A lone tryptophan sits on one of the helices that make up this binding site, in company with tyrosines, phenylalanines and a scattering of charged side chains. The target is a DUF2019 domain-containing protein from Bacteroides, and the binder is a nanobody of 119 residues.

Target sequence: METMKIENVDEALCLFEEAAIKQEEAVRSGKSKIANRNYDKIKSIVIFLKNNKSLGRLAVYYVHPNLSVRAWAASYLLPLYEKESIRVLKEIVNMKTFGSLDAEMTIKEWKNGNLRNFYTL

Starting nanobody: EVQLVESGGGVVQPGRSLRLSCAASGFTFSSNYMSWVRQAPGKGLEWIGDISSDGTLYYNPSLKSLVTISRDDSTNTLYLQMNSLRAEDTAIYYCAKRGSPPFGVIDLWGKGTLVTVSS

A model of the two together, with the target as the first chain:
């Protein structure tokens, strides 16, 4: 509904981080409306980054202390930096924490060619 | 109208087995990823597992030996088989319709079915 205007790539990166954290918090709390709103916000931010040829900038988040931010970034970078993104997702799988199941699914569905709808931009 | 209706919950003795069902309507069940999730009293959500549209299974490693997820696309029904139930398995169990991974959009939740494991 109300969209924050994204002024530049640095702002987009900050907004991505914020939305990824809020998305996970909402999922953990069963608040599907808020979770889905932040999912859509992440998608919009990714569109901005792609249009500015800056999607690769998400790689700074491969080592983010928040695992949701790390996983979201790696998931969107799979088409661009496959080997690095898979390594990051496997690290999350091995931690056996909240989100490890999604990371495992993401790796397997990526390898099976089943993630095309996620990247539809 | 898109709906998910869980059933099969109730009070069960420790050590017993229970099979939960989730009846889906209003969408193309066979094309969707489905999840089971539970929430124990006073706790956060715990993902039990997911089943993809082609039947590929993904389980929470801590629960993998205790549960089996299956789907029947001809009856639009998702199943959760739980074995050797313990008091800590007391929870509201939800089925969920997901968008494609990763971190799938939570399109729809059922209202949940309560399982109480009482010693």
């Amino acid at each position: 509904m109300e969209t924050m205007k994204i002024e530049n790539v640095d702002e987009a990166l900050c907004l991505f981080e914020e939305a990824a954290i809020k998305q996970e918090e909402a999922v953990r709390s069963g608040k599907s409306k808020i979770a889905n709103r932040n999912y859509d916000k992440i998608k919009s931010i990714v569109i901005f980054l792609k249009n500015n040829k800056s999607l690769g900038r998400l790689a700074v988040y491969y080592v983010h202390p928040n695992l949701s931010v790390r996983a979201w970034a790696a998931s969107y970078l799979l088409p661009l930096y496959e080997k690095e993104s898979i390594r990051v997702l496997k690290e999350i799988v091995n931690m056996k924490t909240f989100g490890s199941l999604d990371a495992e699914m993401t790796i397997k569905e990526w390898k099976n060619g089943n993630l095309r709808n996620f990247y539809t931009l | 109208e898109v709906q998910l209706v869980e059933s099969g919950g109730g009070v069960v003795q420790p050590g017993r087995s229970l099979r939960l069902s989730c009846a889906a309507s209003g969408f193309t069940f066979s094309s969707n990823y489905m999840s089971w999730v539970r929430q124990a009293p006073g706790k956060g959500l715990e993902w039990i597992g997911d089943i993809s549209s082609d039947g590929t299974l993904y389980y929470n490693p801590s629960l993998k030996s205790l549960v089996t997820i299956s789907r029947d696309d001809s009856t639009n029904t998702l199943y959760l088989q739980m074995n050797s139930l313990r008091a800590e398995d007391t929870a509201i169990y939800y089925c969920a319709k997901r968008g494609s991974p990763p971190f799938g959009v939570i399109d729809l939740w059922g209202k949940g079915t309560l399982v109480t494991v009482s010693s």

All structures and binding changes here come from computation, not from lab measurements. Residues are numbered sequentially along each chain, without an antibody numbering scheme. Each round applies mutations to the best nanobody so far, called the template.

Round 1 combines Y33E in CDR1 with S52K in CDR2. The binder's Tyr33 rests against target Met105, while its Ser52 has no consistent partner. The variant is predicted to bind the target far worse, and it has no reliable placement there. Trading an aromatic ring for a carboxylate beside methionine plausibly costs hydrophobic contact, though the new lysine may share the blame.

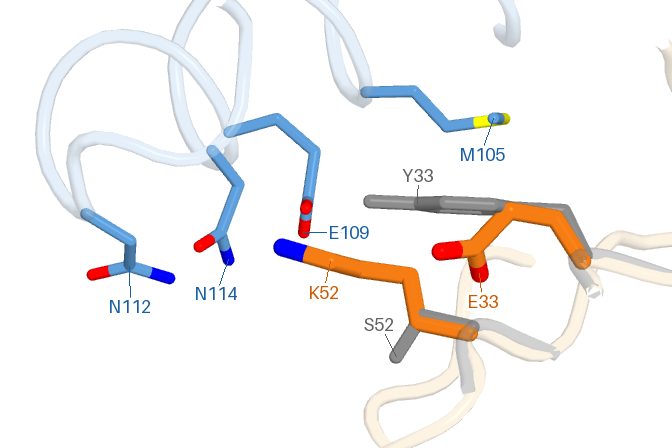
Y33E and S52K laid onto the template's pose near target Met105 and Glu109, with old side chains gray, new ones orange and target residues blue. Each close-up shows one of several predicted models, with close polar atoms joined by dashes; some don't hold up in repeat predictions, and the text doesn't count them.

Round 2 tries D50R and S100Q. Binder Asp50 lies against target Leu101, and Ser100 in CDR3 touches nothing steadily. In the prediction, this variant performs worse than the template. Its binding mode is uncertain, so it is only a guess that arginine is too long for the space beside the leucine.

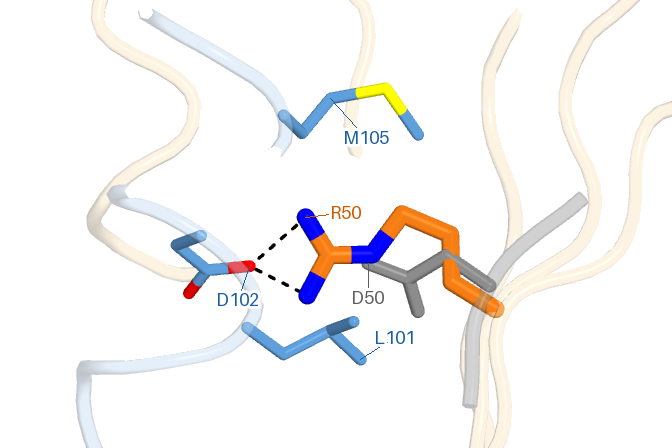
D50R with target Leu101, Asp102 and Met105.

Round 3 pairs Y58D with D107S. Binder Tyr58 also leans on target Leu101, whereas binder Asp107 has no regular contact. The pair is predicted to leave the nanobody a far poorer binder than the template, with no dependable pose. A short, charged aspartate is probably a bad substitute for a ring covering a leucine, although the two mutations are not separated.

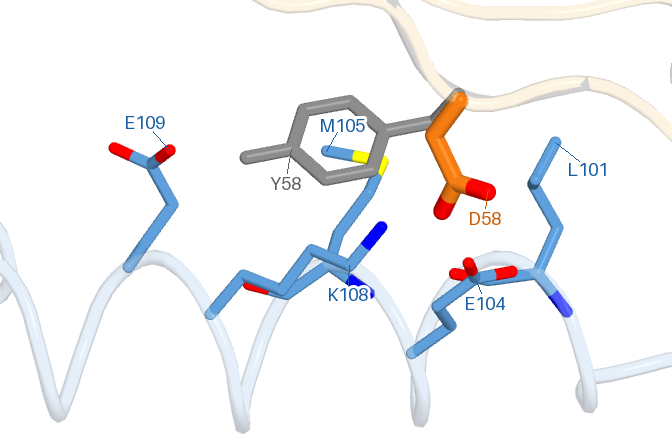
Y58D laid onto the template's pose near target Leu101, Glu104 and Met105.

Round 4 brings Y58F and G104R, changing that same tyrosine and a CDR3 glycine with no steady partner. Modelled binding remains comparable, and the template stays. Phe58 meets target Lys96, Ser100 and Leu101, while Arg104 only grazes target Asp102. Set beside round 3, this suggests that the ring at binder position 58 matters more than its hydroxyl.

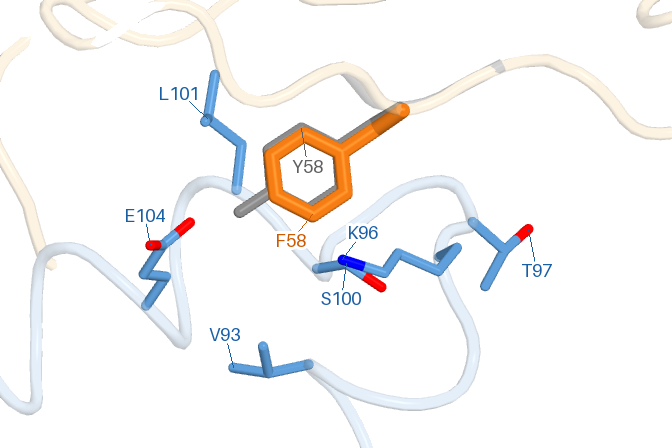
Y58F, with the template laid onto the new pose, near target Lys96, Ser100 and Leu101.

Round 5 makes Y33K and V105Y. The binder's Tyr33 sits on target Met105, and its Val105 just brushes target Asn36. Together the mutations are expected to lower affinity for the target. No trustworthy pose emerges to show which is responsible.

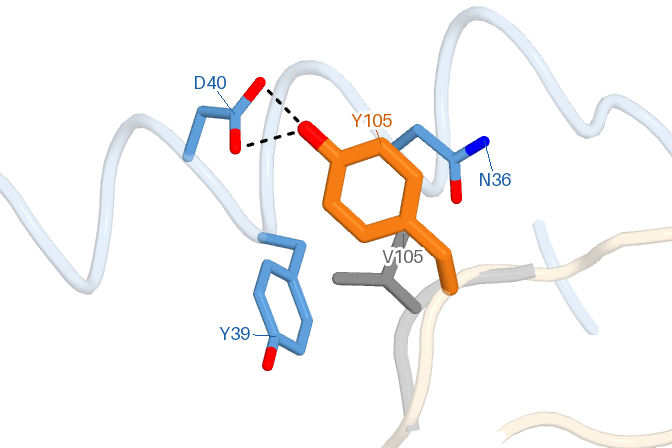
V105Y with target Asn36, Tyr39 and Asp40.

Round 6 takes V105Y alone, replacing the valine near target Asn36. Following this mutation, the computed complex shows essentially unchanged binding, and it is not kept. Tyr105 settles against target Asn36 and Tyr39, and framework Leu45 picks up target Gly30, so extra contact need not bring a gain. The result also points to Y33K as the likely culprit in round 5.

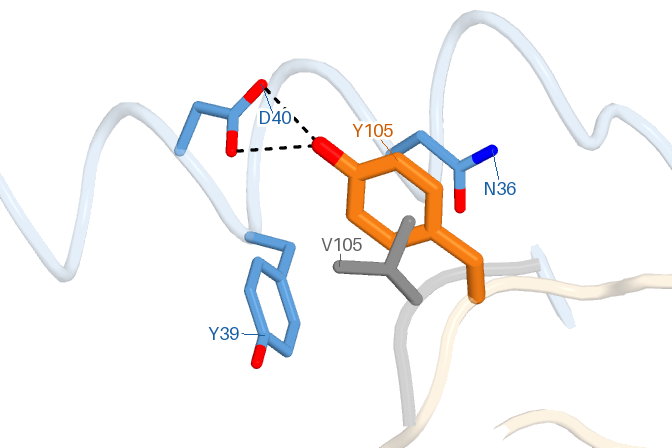
V105Y beside target Asn36, Tyr39 and Asp40.

Round 7 changes CDR3 with R98P and P102V. Arg98 only skims target Asp102, but Pro102 nestles among target Ser75, Thr106, Leu115 and Phe118. This variant is predicted to bind far worse and cannot be placed with confidence. Removing one proline and adding another may well reshape the loop.

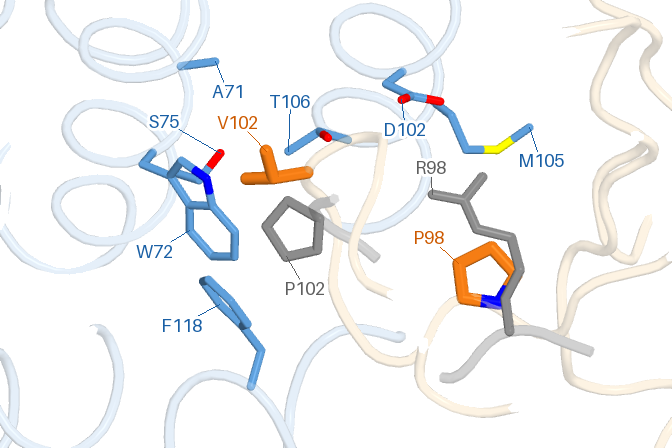
P102V and R98P with target Trp72, Ser75, Asp102 and Phe118.

Round 8 combines Y33K with D54S, replacing the ring on target Met105 and a CDR2 aspartate with no stable contact. The modelled variant performs far worse than the template, and its position is unresolved. Every variant with a charge at binder position 33 has now lost ground, which fits a need for a ring against the methionine.

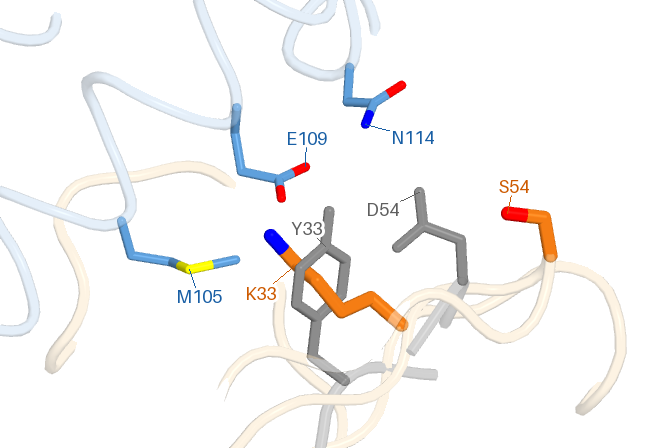
Y33K and D54S with target Met105, Glu109 and Asn114.

Round 9 tries R98V and P102Y, again replacing the arginine near target Asp102 and the proline beside target Leu115 and Phe118. The predicted result is a far poorer binder than the template. With no credible pose, the cause stays open: tyrosine may be too bulky, or the arginine may matter more than its light contact implies.

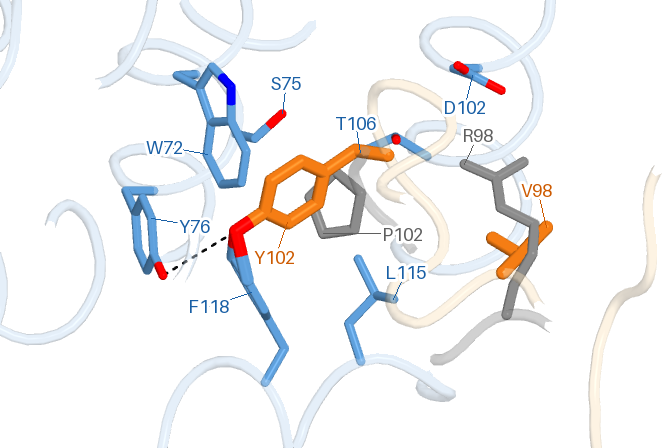
P102Y and R98V with target Trp72, Tyr76, Asp102 and Phe118.

Round 10 applies S100Q and P102L to the binder's uninvolved Ser100 and that same proline. Predicted binding improves, and this variant becomes the template.

The nanobody shifts on the target. Gln100 reaches target Tyr39 and Phe118, while Leu102 lies against target Met105, Thr106, Leu115 and Phe118. New hydrogen bonds join the backbone of binder Phe103 to target Gln23 and binder Trp109 to target Ser32, although binder Pro101 loosens from target Met105. A flexible, nonpolar leucine plausibly suits this greasy patch, but the credit belongs to the pair.

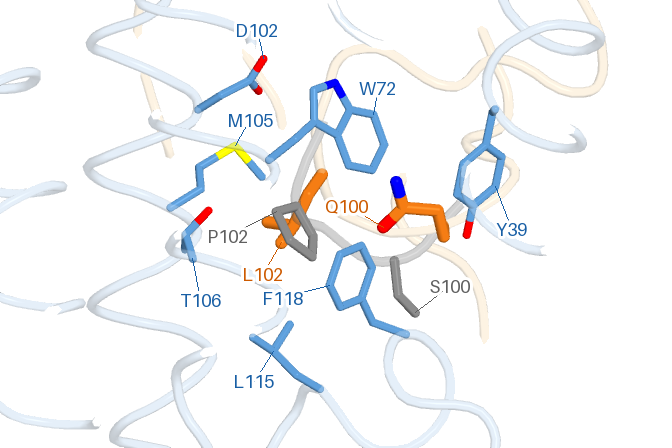
P102L and S100Q with target Tyr39, Met105, Leu115 and Phe118.

Round 11 makes the single mutation P101K, at a proline now only glancing off target Met105 and Leu115. It is expected to raise affinity greatly, and it is carried forward.

The pose moves again, and Lys101 lies along target Tyr39. Binder Tyr33 gives up target Glu109, including a hydrogen bond, to sit on target Leu101 and Met105. Lysine's long hydrocarbon stem can cover an aromatic ring, and removing proline frees the backbone. Either could help the whole nanobody seat itself better.

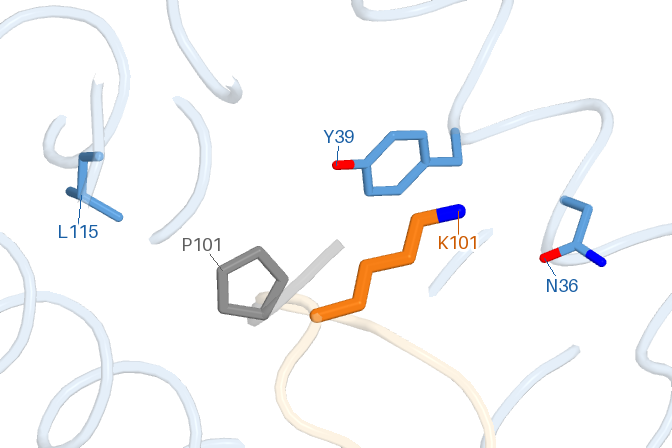
P101K with target Asn36, Tyr39 and Leu115.

Round 12 pairs S53T with F103T. Binder Ser53 has no steady contact. Binder Phe103 touches target Tyr39, Ala71, Trp72, Ser75, Asp102 and Phe118, and its backbone hydrogen-bonds to target Gln23 and Asp102. Following these mutations, the modelled complex shows severely impaired binding and no settled arrangement. Losing such a well-surrounded ring is a tempting explanation, but two things have changed.

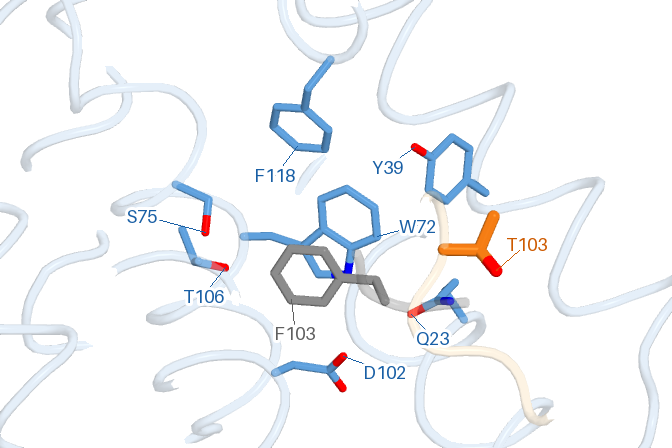
F103T laid onto the template's pose among target Gln23, Tyr39, Trp72 and Phe118.

Round 13 combines F103T with D54G. In this template, binder Asp54 forms a salt bridge with target Lys108 while lying near the like-charged target Glu104. The variant is predicted to bind far worse, again without a reliable pose. The lost salt bridge, the lost ring or a floppier CDR2 could each contribute.

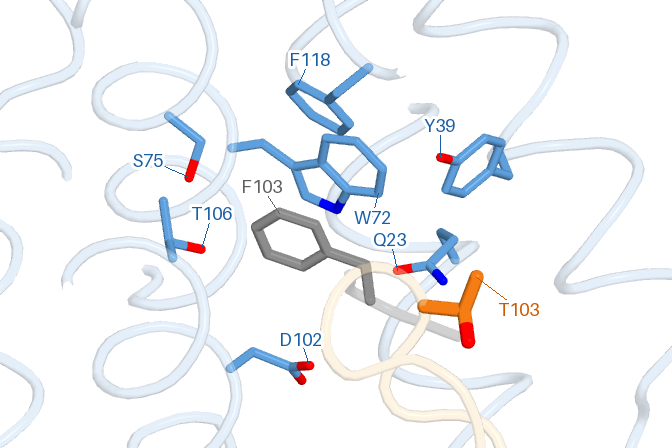
F103T overlaid on the template's pose near target Tyr39, Trp72, Asp102 and Phe118.

Round 14 joins F103T to I106D, changing the same enclosed phenylalanine and a CDR3 isoleucine with no lasting target contact. In the prediction, this variant performs better than the template and takes its place.

Thr103 touches target Phe118, and its backbone hydrogen-bonds to target Tyr39. Binder Lys101 moves from target Tyr39 to Trp72, binder Gln100 gains target Met105, and binder Leu102 leaves target Met105 and Thr106. Asp106 scarcely reaches target Asn36, so its contacts explain little. The phenylalanine is evidently dispensable in this setting. Either the new aspartate compensates for its loss, or the CDR2 mutations did much of the harm in the previous two rounds.

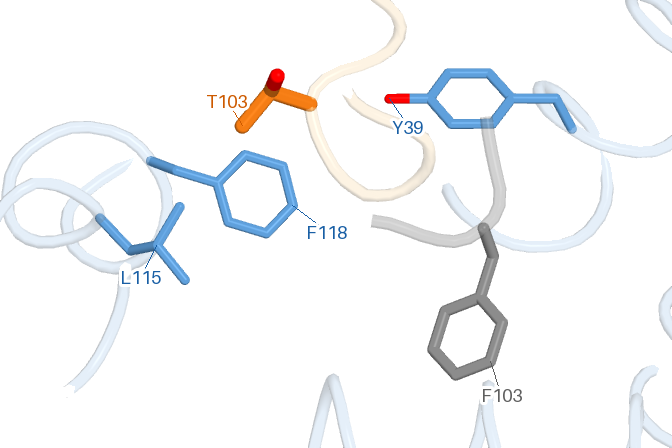
F103T, with the previous template laid onto the new pose, near target Tyr39, Leu115 and Phe118.

Round 15 restores two original residues through K101P and L102P. Lys101 currently contacts target Trp72 and Asp102. Leu102 sits among target Trp72, Ser75, Tyr76 and Phe118, with a backbone hydrogen bond to target Tyr39. The reversal is predicted to leave a far poorer binder.

Pro101 faces target Met105, Thr106 and Glu109, while Pro102 keeps only target Trp72 and Phe118. Binder positions 102 and 103 both lose their hydrogen bonds to target Tyr39. Proline restricts the backbone and lacks an amide hydrogen, so the pair probably prevents the loop shape those bonds require.

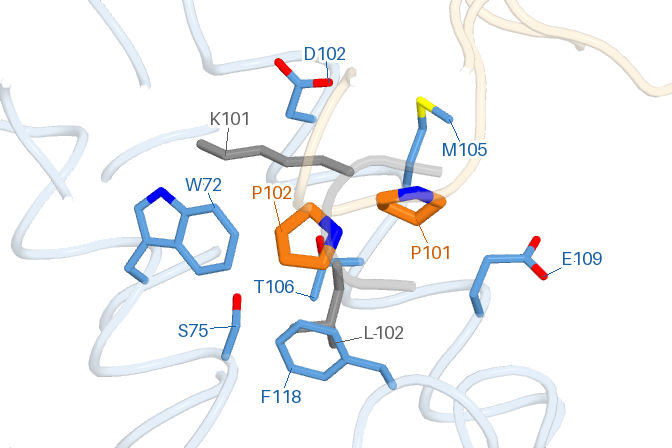
L102P and K101P with target Trp72, Met105, Thr106 and Phe118.

Round 16 tries R98L and T103M. Binder Arg98 now rests on target Leu101 and forms a salt bridge with target Asp102, while binder Thr103 engages target Tyr39 and Phe118. Computed binding deteriorates. Leu98 still meets target Leu101 and Met103 still meets target Phe118, but the salt bridge and the backbone hydrogen bond from position 103 are gone. Nonpolar contact alone seems not to replace these polar links.

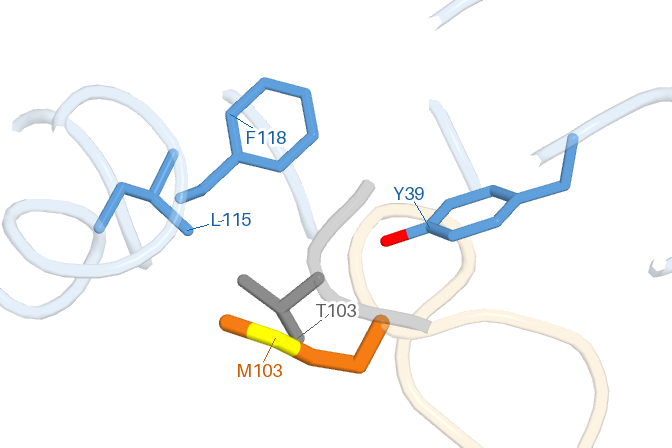
T103M with target Tyr39, Leu115 and Phe118.

Round 17 introduces G104M, at a glycine whose backbone hydrogen-bonds to target Tyr39. The mutation is expected to lower affinity. Met104 lies against target Asn36 and Tyr39, but binder positions 103 and 104 both lose their hydrogen bonds to that tyrosine. Arginine was tolerated here in round 4, so glycine probably became valuable only once the loop rearranged.

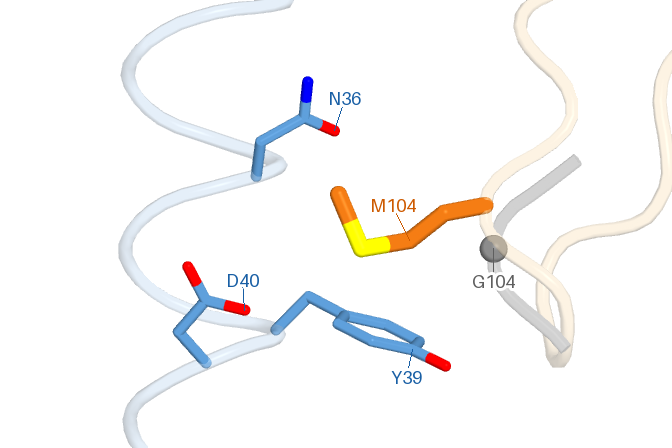
G104M with target Asn36, Tyr39 and Asp40.

Round 18 makes D50V and S52K. Binder Asp50 presses on target Leu101, and binder Ser52 lightly touches target Leu101 and Glu104. Following the pair, the predicted complex shows badly impaired binding, with no convincing pose. Valine by a leucine and lysine by a glutamate sound compatible, but the lysine may crowd the interface or be repelled by target Lys108. Neither mutation is tested alone.

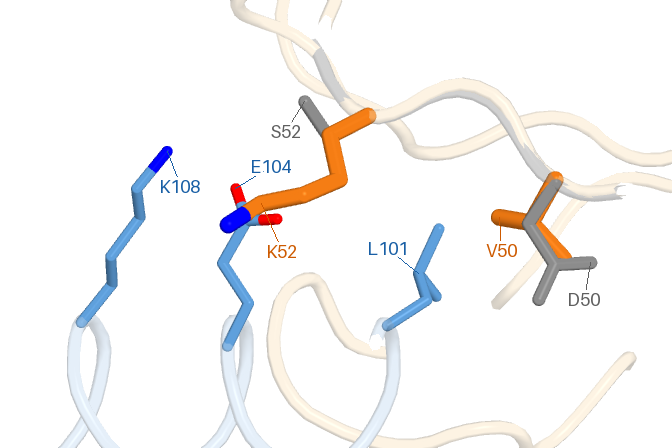
S52K and D50V laid onto the template's pose near target Leu101, Glu104 and Lys108.

Round 19 tests I51V, at a CDR2 residue that only brushes target Leu101. The variant is predicted to bind about as well, and the template stays. Val51 keeps the same faint contact, so one carbon fewer probably makes little difference here.

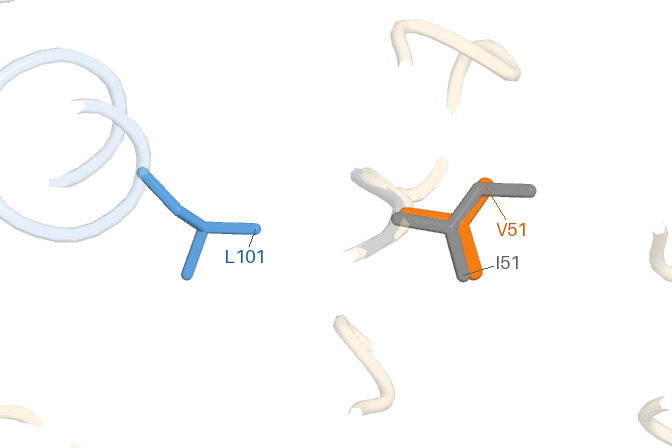
I51V beside target Leu101.

The best design overall is the one from round 14, carrying S100Q, P101K, P102L, F103T and I106D, all in CDR3. It is predicted to bind far better than the starting nanobody, and its interface is modelled with confidence.

Final nanobody: EVQLVESGGGVVQPGRSLRLSCAASGFTFSSNYMSWVRQAPGKGLEWIGDISSDGTLYYNPSLKSLVTISRDDSTNTLYLQMNSLRAEDTAIYYCAKRGQKLTGVDDLWGKGTLVTVSS

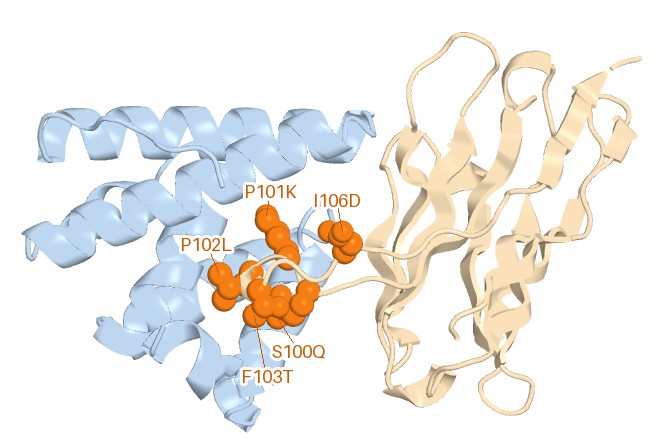
The whole final complex, with the target pale blue, the binder pale orange and side chains that differ from the start as orange spheres.

For this target, the predictions favor a binder that covers two patches. The first, around target Leu101 and Met105, suits aromatic rings at binder positions 33 and 58, with phenylalanine apparently an acceptable alternative at 58. Salt bridges flank it, from binder Asp54 to target Lys108 and from binder Arg98 to target Asp102. Variants that put a charge in place of either ring, or replace binder Asp50, Ser52, Asp54 or Arg98, all fare worse, though each carries a second mutation.

The second patch is the aromatic cluster of target Tyr39, Trp72, Tyr76 and Phe118. Here the predictions favor lysine at binder position 101, the one gain traced to a single mutation, in a loop with glutamine at 100, leucine at 102, and threonine at 103 accompanied by aspartate at 106. Glycine at 104 completes a stretch of backbone that hydrogen-bonds to target Tyr39. In that loop, the things to avoid are prolines at 101 and 102, and bulkier side chains that add surface at the expense of those backbone bonds.